# Mutating a minibinder against an ImmA/IrrE family metallo-endopeptidase

The target was an ImmA/IrrE family metallo-endopeptidase from a Chloroflexota bacterium.

Target sequence: MRAFRLGRDLAVRHVVQPGGDLTPVLKSLGLEVVPWRFRGRLREVIFEGAIGIEESLPENWQRWLTAHAIGHHALHTGTSFYLASWQWVNRVKAERQAEEFAAGLLLPPQAMNGVGEVRLAARCGVPREKARWALEKFGPAGDQER

Starting binder sequence: MKSFIERYRKRARKLGIPDHRSRRFLKKLEEIYRFILSNADDDDDPEEIKRAADEIASDALEFLIRRLRKRREENQ

Predicted complex (target, then binder):
Amino acid sequence: MRAFRLGRDLAVRHVVQPGGDLTPVLKSLGLEVVPWRFRGRLREVIFEGAIGIEESLPENWQRWLTAHAIGHHALHTGTSFYLASWQWVNRVKAERQAEEFAAGLLLPPQAMNGVGEVRLAARCGVPREKARWALEKFGPAGDQER
Amino acid sequence: MKSFIERYRKRARKLGIPDHRSRRFLKKLEEIYRFILSNADDDDDPEEIKRAADEIASDALEFLIRRLRKRREENQ
């Protein structure tokens, strides 16, 4: 998975630990997080170096969406936003790539060995459902089940 | 799409943003709208999808305008 590897490379470059601070990554890219109160379904938007993140979200969701926004920035995609009740992620290549990038940035493969979604989510500071998805998609080669 | 973009262009003018400064902002809103329309499920009510797209674009408007105003003030 190319986007996952790109996120992983960025995490290694900035020594992002599981659950660790993304500020060095943001500064290196000229980005800043701006806590914001959206009124509808929108939870994240990037415009001219500012990442608006819904301030009422749990910290693990804010962390995930920050990584997702970094993915859109790094992959040069034209649209960068996130919706509550997101149902279209897998149907759009750009969104799939940004989600895979976020997983690479936040979830080291070594942290996926021998753990389930709850422990992985807690260890890495991400939403449980994203940890579950990442285990299915990027988990140990034994997940190909044979 | 023309009426959607023109509606938000008019709103930006009301907030004091000149047209040449709003070009990127309107392009961003257009990208949001196209994304939502082009990825709607075949089973989705088309009118509900259009309403949702307009709601989302309008929601983003305040953030985008705030950012444009901040950069204008920094350039004094």
């Amino acid at each position: 998975m190319r986007a996952f590897r790109l996120g992983r490379d960025l995490a290694v470059r900035h020594v992002v630990q599981p659950g660790g601070d993304l500020t060095p990554v943001l500064k290196s890219l000229g980005l800043e997080v701006v806590p914001w109160r959206f009124r509808g379904r929108l939870r994240e938007v990037i415009f001219e170096g500012a990442i608006g993140i819904e301030e009422s979200l749990p910290e693990n969701w804010q962390r995930w969406l920050t990584a997702h926004a970094i993915g859109h920035h790094a992959l040069h995609t034209g649209t960068s936003f996130y919706l509550a009740s997101w149902q279209w992620v897998n149907r759009v290549k750009a969104e799939r790539q940004a989600e895979e990038f976020a997983a690479g940035l936040l979830l080291p493969p070594q942290a996926m060995n021998g753990v389930g979604e709850v422990r992985l989510a807690a260890r890495c500071g991400v939403p449980r459902e994203k940890a579950r998805w990442a285990l299915e998609k990027f988990g140990p080669a034994g997940d190909q089940e044979r | 799409m023309k009426s959607f973009i023109e509606r938000y262009r008019k709103r930006a003018r009301k907030l004091g943003i000149p047209d040449h400064r709003s070009r990127r902002f309107l392009k961003k809103l257009e990208e949001i709208y196209r994304f939502i329309l082009s990825n709607a499920d075949d089973d989705d009510d088309p009118e509900e999808i259009k309403r949702a797209a307009d709601e989302i674009a309008s929601d983003a408007l305040e953030f985008l305008i705030r950012r444009l105003r901040k950069r204008r003030e920094e350039n004094q």

All structures and binding outcomes below came from computational prediction, and none was measured.

## Round 1: methionine in place of Phe35

Methionine in place of Phe35, in the binder's second helix, was predicted to be neutral. Phenylalanine had packed against the target's Phe81 and Val92, while methionine kept Val92 and exchanged Phe81 for Trp88. A flexible nonpolar chain apparently served as well as a ring. The starting design remained the incumbent.

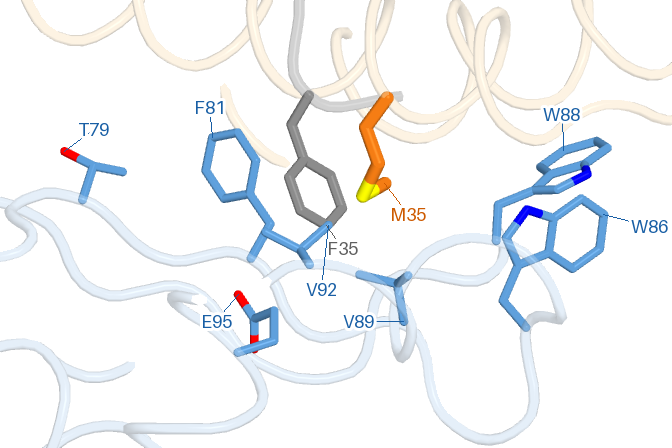
Methionine in place of Phe35 near target Phe81, Trp88 and Val92, with the old side chain gray, the new one orange and target residues blue. Throughout, dashed lines are the polar contacts of just the one model drawn; the text follows the consensus of the predictions, so the two can differ.

## Round 2: alanine in place of Glu31, isoleucine in place of Arg66

Alanine in place of Glu31 (second helix) and isoleucine in place of Arg66 (third helix) were together expected to reduce affinity. Glu31 had only grazed the target's Gly78 and Thr79, and alanine made no steady contact. Isoleucine lay against target Trp36, as arginine had. Elsewhere, binder Arg24 and Arg67 lost polar links to target Glu48, although Arg21 gained one. Neither mutation could be blamed alone, and both were dropped.

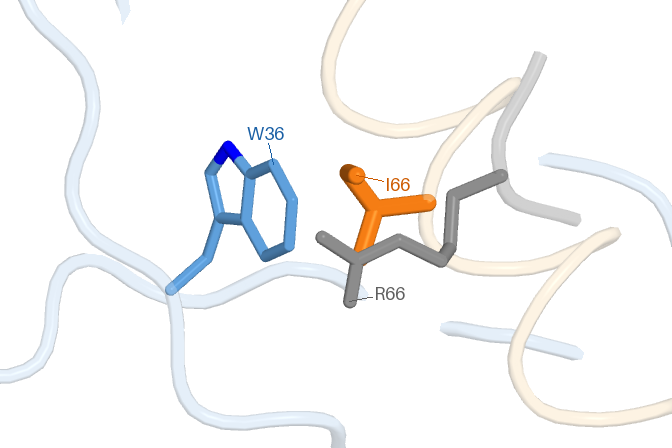
Isoleucine in place of Arg66 beside target Trp36.

## Round 3: valine in place of Phe35

With valine in place of Phe35, predicted binding was essentially unchanged. The shorter side chain still reached the target's Val92 but no longer Phe81. As with methionine, the aromatic ring seemed dispensable. The incumbent stayed.

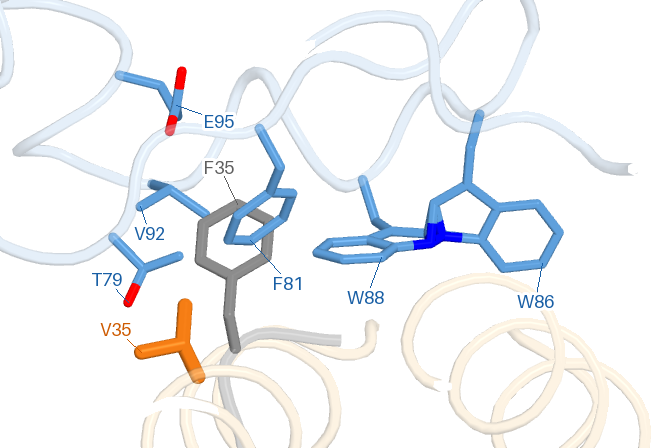
Valine in place of Phe35 near target Phe81 and Val92.

## Round 4: isoleucine in place of Phe63, asparagine in place of Arg71

A binder with isoleucine in place of Phe63 and asparagine in place of Arg71, both in the third helix, was predicted to bind worse. Phe63 had nestled among the target's Val34, Trp36, Val45, Ala50 and Gly52. Arg71 had held target Glu48 through a salt bridge and a hydrogen bond to its backbone. The mutant could not be placed reliably, so its contacts were unknown, and it was discarded.

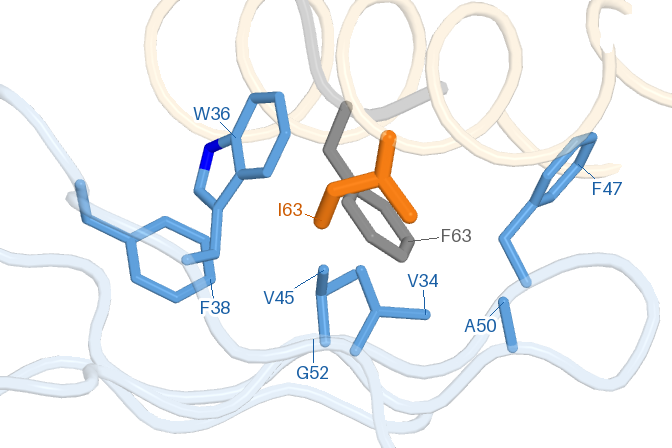
Isoleucine in place of Phe63 among target Val34, Trp36, Val45, Ala50 and Gly52.

## Round 5: arginine in place of Glu62, valine in place of Phe63

Arginine in place of Glu62, with valine in place of Phe63, was predicted to be deleterious. On the third helix, Glu62 had merely brushed the target's Trp36 and Arg39. Again no trustworthy pose emerged. Loss of the Phe63 ring was the common thread with the previous round, though a positive charge near target Arg39 might also have hurt. Neither mutation was kept.

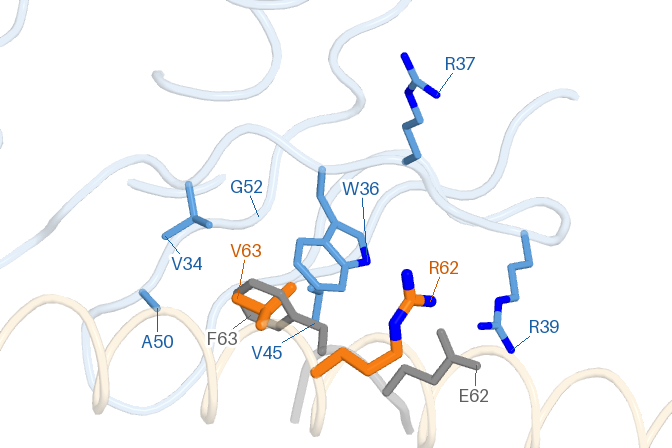
Valine in place of Phe63 and arginine in place of Glu62 near target Val34, Trp36, Arg39 and Val45.

## Round 6: lysine in place of Arg71

Lysine in place of Arg71 left the expected affinity about the same. It gave up arginine's salt bridge and backbone hydrogen bond, making only marginal contact with target Glu48. Binder Arg21 formed a salt bridge to that glutamate, which may have compensated. The incumbent was retained.

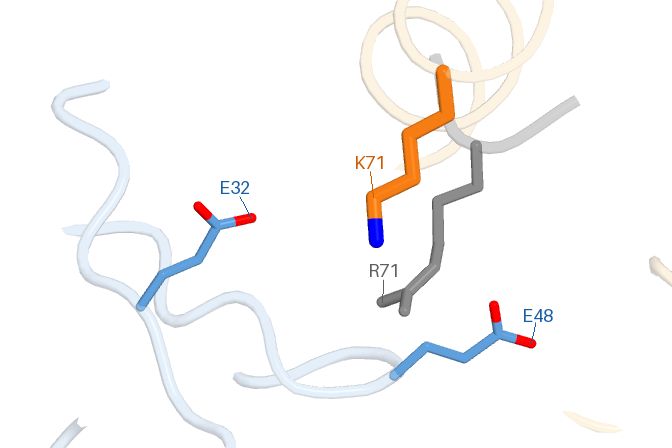
Lysine in place of Arg71 near target Glu32 and Glu48, with the old binder overlaid on the new pose.

## Round 7: threonine in place of Phe25

Threonine in place of Phe25, in the second helix, was expected to enhance affinity. Both side chains only skimmed the target's Phe47, and the sole new contact was binder Arg24 packing against target Glu48. Removing a bulky, little-used ring may have let the helix settle, but the contacts did not clearly explain the gain. This design became the incumbent.

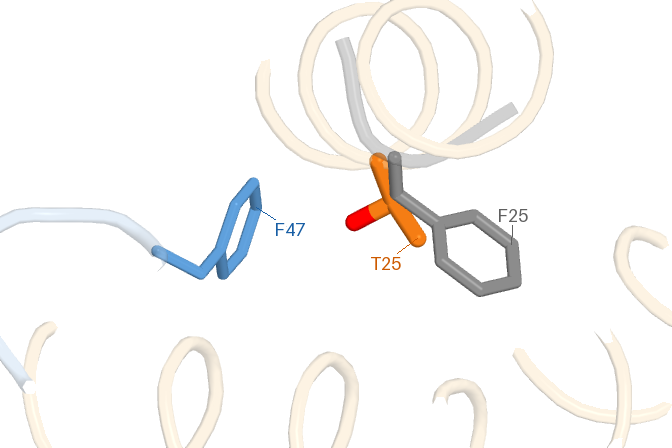
Threonine in place of Phe25 beside target Phe47.

## Round 8: lysine in place of Ile56

With lysine in place of Ile56, in the third helix, the binder was predicted to bind far worse. Isoleucine had rested against the target's Leu83, whereas the mutant had no dependable pose. Forcing a long, charged side chain into nonpolar surroundings was the likely cost. Ile56 stayed.

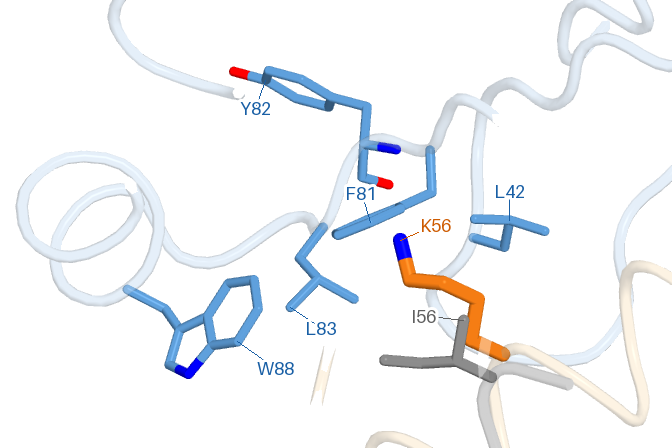
Lysine in place of Ile56 near target Leu42, Phe81 and Leu83.

## Round 9: phenylalanine in place of Glu55 and of Leu68

Phenylalanine in place of both Glu55 and Leu68, in the third helix, was expected to reduce affinity. Glu55's salt bridge to target Arg41 gave way to packing against target Arg39 and Gly40. Leu68 had touched target Phe47, but its larger replacement found no steady partner. Either loss could have mattered, and the pair was rejected.

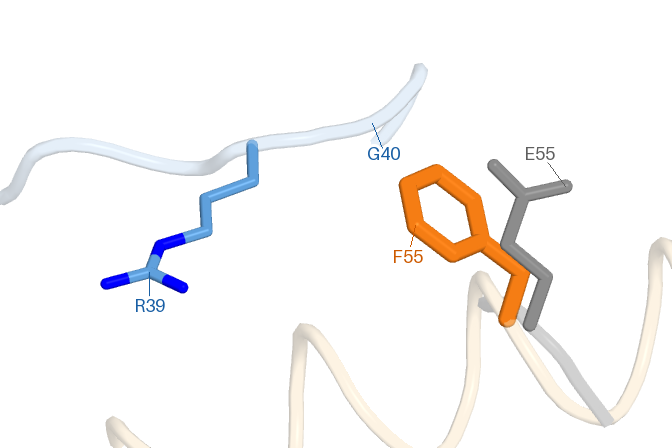
Phenylalanine in place of Glu55 near target Arg39 and Gly40, with the old binder overlaid on the new pose.

## Round 10: histidine in place of Ile32, arginine in place of Glu55

The combination of histidine in place of Ile32 (second helix) and arginine in place of Glu55 was predicted to bind worse. Histidine kept isoleucine's contact with target Phe81 and added Trp88, but brought a polar ring to a hydrophobic patch. Arginine lost the salt bridge to target Arg41 and lay against target Arg39 and Gly40, putting like charges close together. Binder Lys28 also lost its hydrogen bond to the backbone of target Ile46. The effects could not be separated, and the incumbent stood.

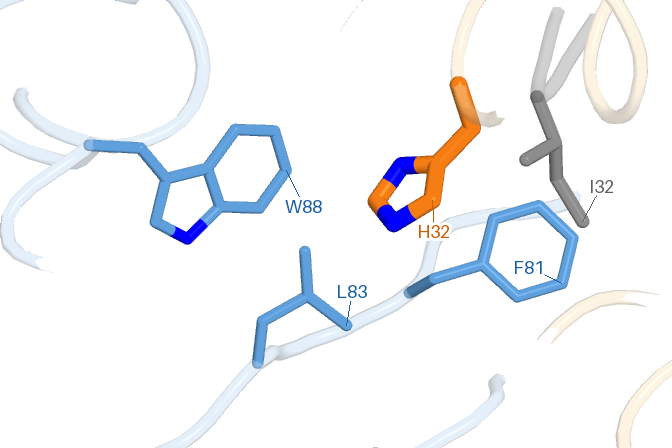
Histidine in place of Ile32 near target Phe81, Leu83 and Trp88.

## Round 11: asparagine in place of Glu31, lysine in place of Arg66

Asparagine in place of Glu31, paired with lysine in place of Arg66, was predicted to be neutral. Asparagine sat more closely against the target's Thr79, and lysine preserved both the positive charge and the packing on target Trp36. These mild exchanges were not carried forward.

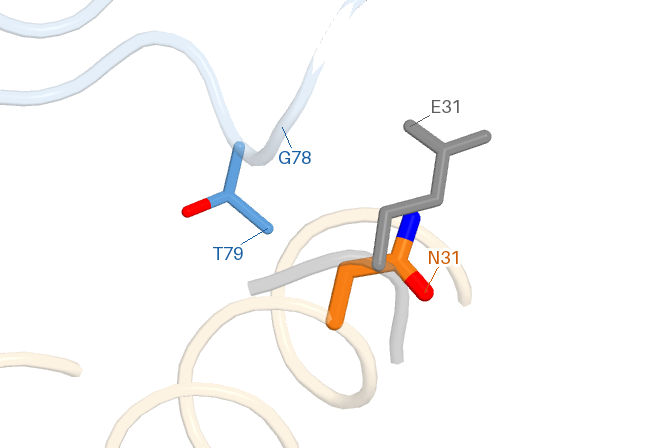
Asparagine in place of Glu31 near target Gly78 and Thr79.

## Round 12: threonine in place of Ile56, histidine in place of Arg66

Threonine in place of Ile56 and histidine in place of Arg66 were jointly predicted to be beneficial. Threonine, branched like isoleucine and uncharged unlike lysine, kept the contact with target Leu83, which binder Ile36 now also reached. Histidine offered target Trp36 a flat ring to pack against. The gain came despite binder Glu55 and Arg71 losing their salt bridges, suggesting that neither bridge was essential. The credit could not be divided, and both mutations entered the incumbent.

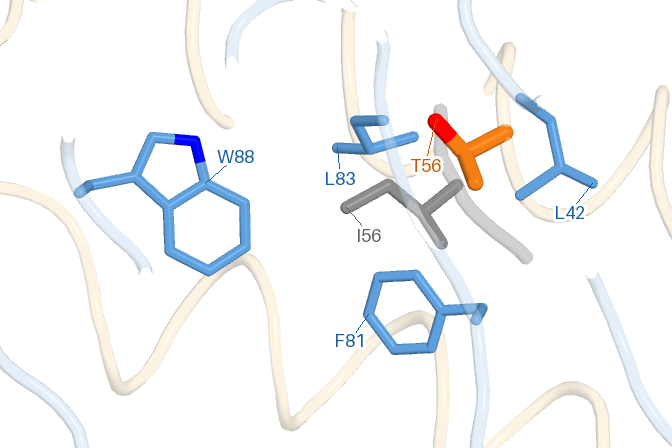
Threonine in place of Ile56 near target Leu42, Phe81 and Leu83.

## Round 13: glutamine in place of Glu31

No real change in affinity was expected from glutamine in place of Glu31. Both residues just grazed the target's Thr79, so the charge at this peripheral site seemed unimportant. Glu31 was retained.

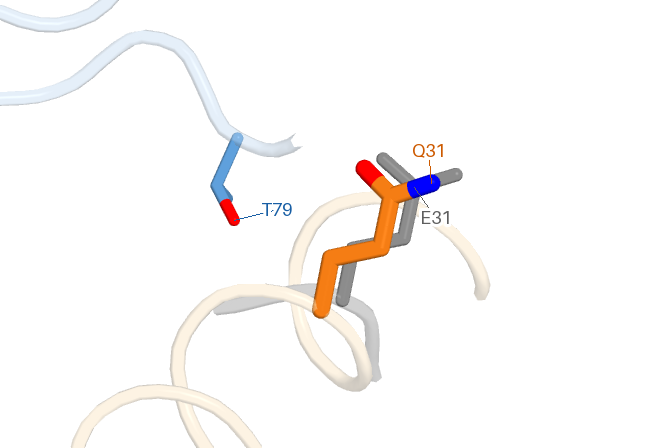
Glutamine in place of Glu31 beside target Thr79.

## Round 14: glutamine in place of Arg24, glycine in place of Glu62

A binder with glutamine in place of Arg24 (second helix) and glycine in place of Glu62 was predicted to bind about as well as the incumbent. Glutamine gave up the salt bridge to target Glu48 and only brushed that residue and Phe47. Glycine, like glutamate, scarcely met target Trp36. Arg24's bridge thus appeared expendable, but neither mutation was adopted.

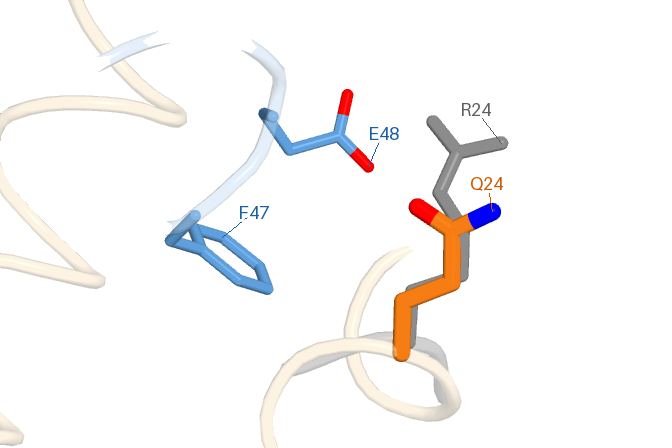
Glutamine in place of Arg24 near target Phe47 and Glu48.

## Round 15: isoleucine in place of Phe63

On its own, isoleucine in place of Phe63 was predicted to be deleterious. It kept the target's Val34, Trp36 and Gly52 and picked up Phe38, but lost Val45 and Ala50. The pose shifted, and binder Lys28 lost its hydrogen bond to the backbone of target Ile46. A smaller, branched side chain apparently could not fill the pocket as the ring did, consistent with rounds 4 and 5. Phe63 stayed.

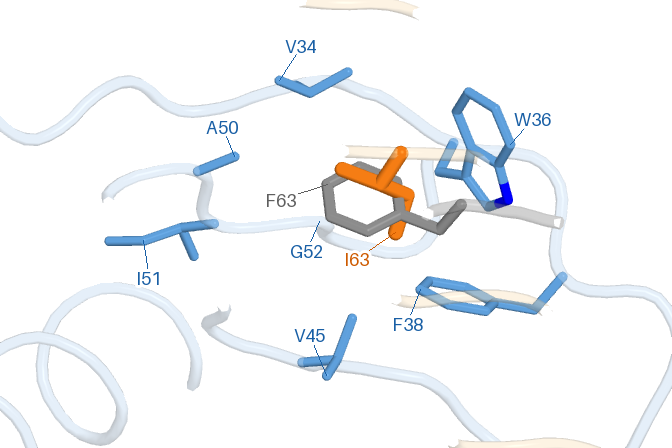
Isoleucine in place of Phe63 among target Val34, Trp36, Phe38, Val45 and Ala50.

## Round 16: alanine in place of Asp41

Alanine in place of Asp41, in the loop between the second and third helices, was predicted to be neutral. Aspartate had formed a salt bridge with target Arg91 in the starting design, but in the incumbent it made only glancing contact, as did alanine. There seemed little left to lose, and the incumbent was unchanged.

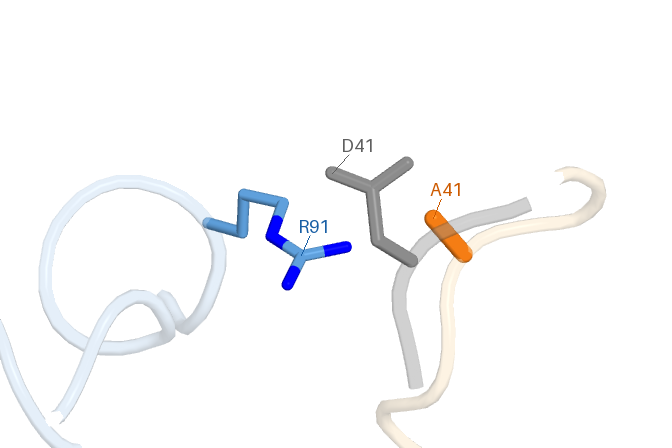
Alanine in place of Asp41 near target Arg91.

## Round 17: valine in place of Ile36

Valine in place of Ile36, in the second helix, was predicted to bind better. Isoleucine had packed against the target's Phe81 and Leu83, while valine only grazed Leu83, and binder Thr56 also lost its packing there. Meanwhile, binder Thr25 settled against target Phe47 and binder Arg71 regained its salt bridge to target Glu48. Less bulk at one end may have improved seating at the other, though the local contacts alone did not explain the gain. The mutation was kept.

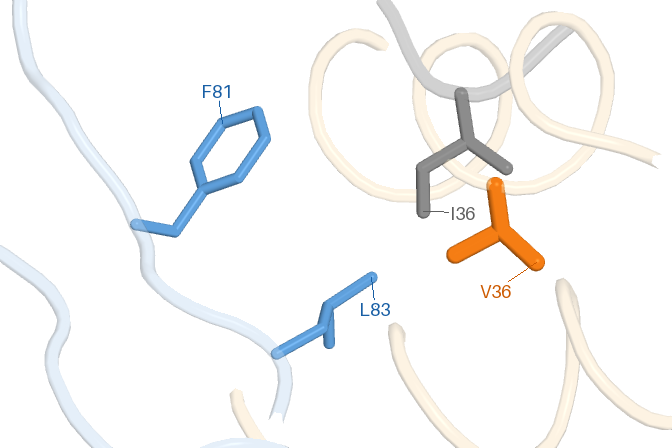
Valine in place of Ile36 near target Phe81 and Leu83.

## The final design

The best design carried threonine in place of Phe25, valine in place of Ile36, threonine in place of Ile56 and histidine in place of Arg66. It had a confidently modelled interface and was predicted to bind far better than the starting design.

Final binder sequence: MKSFIERYRKRARKLGIPDHRSRRTLKKLEEIYRFVLSNADDDDDPEEIKRAADETASDALEFLIHRLRKRREENQ

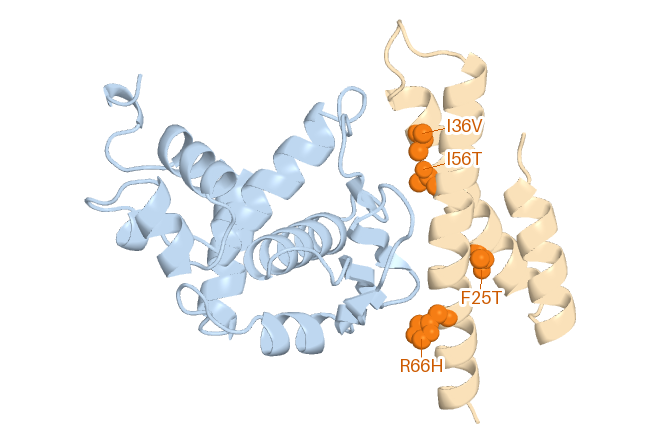
The whole final complex, with the target pale blue, the binder pale orange and side chains that differ from the start as orange spheres.

## What the predictions favor against this target

The predictions favored an aromatic anchor, binder Phe63, in the pocket formed by target Val34, Trp36, Val45, Ala50 and Gly52. Binder Ile32 and Phe35 covered the hydrophobic patch around target Phe81, with methionine or valine tolerated at position 35. Binder Leu64 and Leu68 supplied nonpolar packing against target Phe47. Compact, uncharged side chains were favored at binder positions 25 and 36, and threonine at 56 did well when paired with histidine at 66 against target Trp36.

Around this core, the models favored positive binder residues facing target Glu32 and Glu48, although the bridges from Arg24 and Arg71 each seemed dispensable. Binder Lys28, Asp59 and Arg67 hydrogen-bonded to the target backbone, at Ile46, Arg39 and Gly40, and Glu48 respectively, but were never mutated, so their importance was untested.

The clearest things to avoid were a small branched residue at binder position 63 and lysine at 56. Phenylalanine or arginine at 55, histidine at 32, phenylalanine at 68, alanine at 31 and isoleucine at 66 were disfavored only as members of pairs, so the predictions against them were less certain.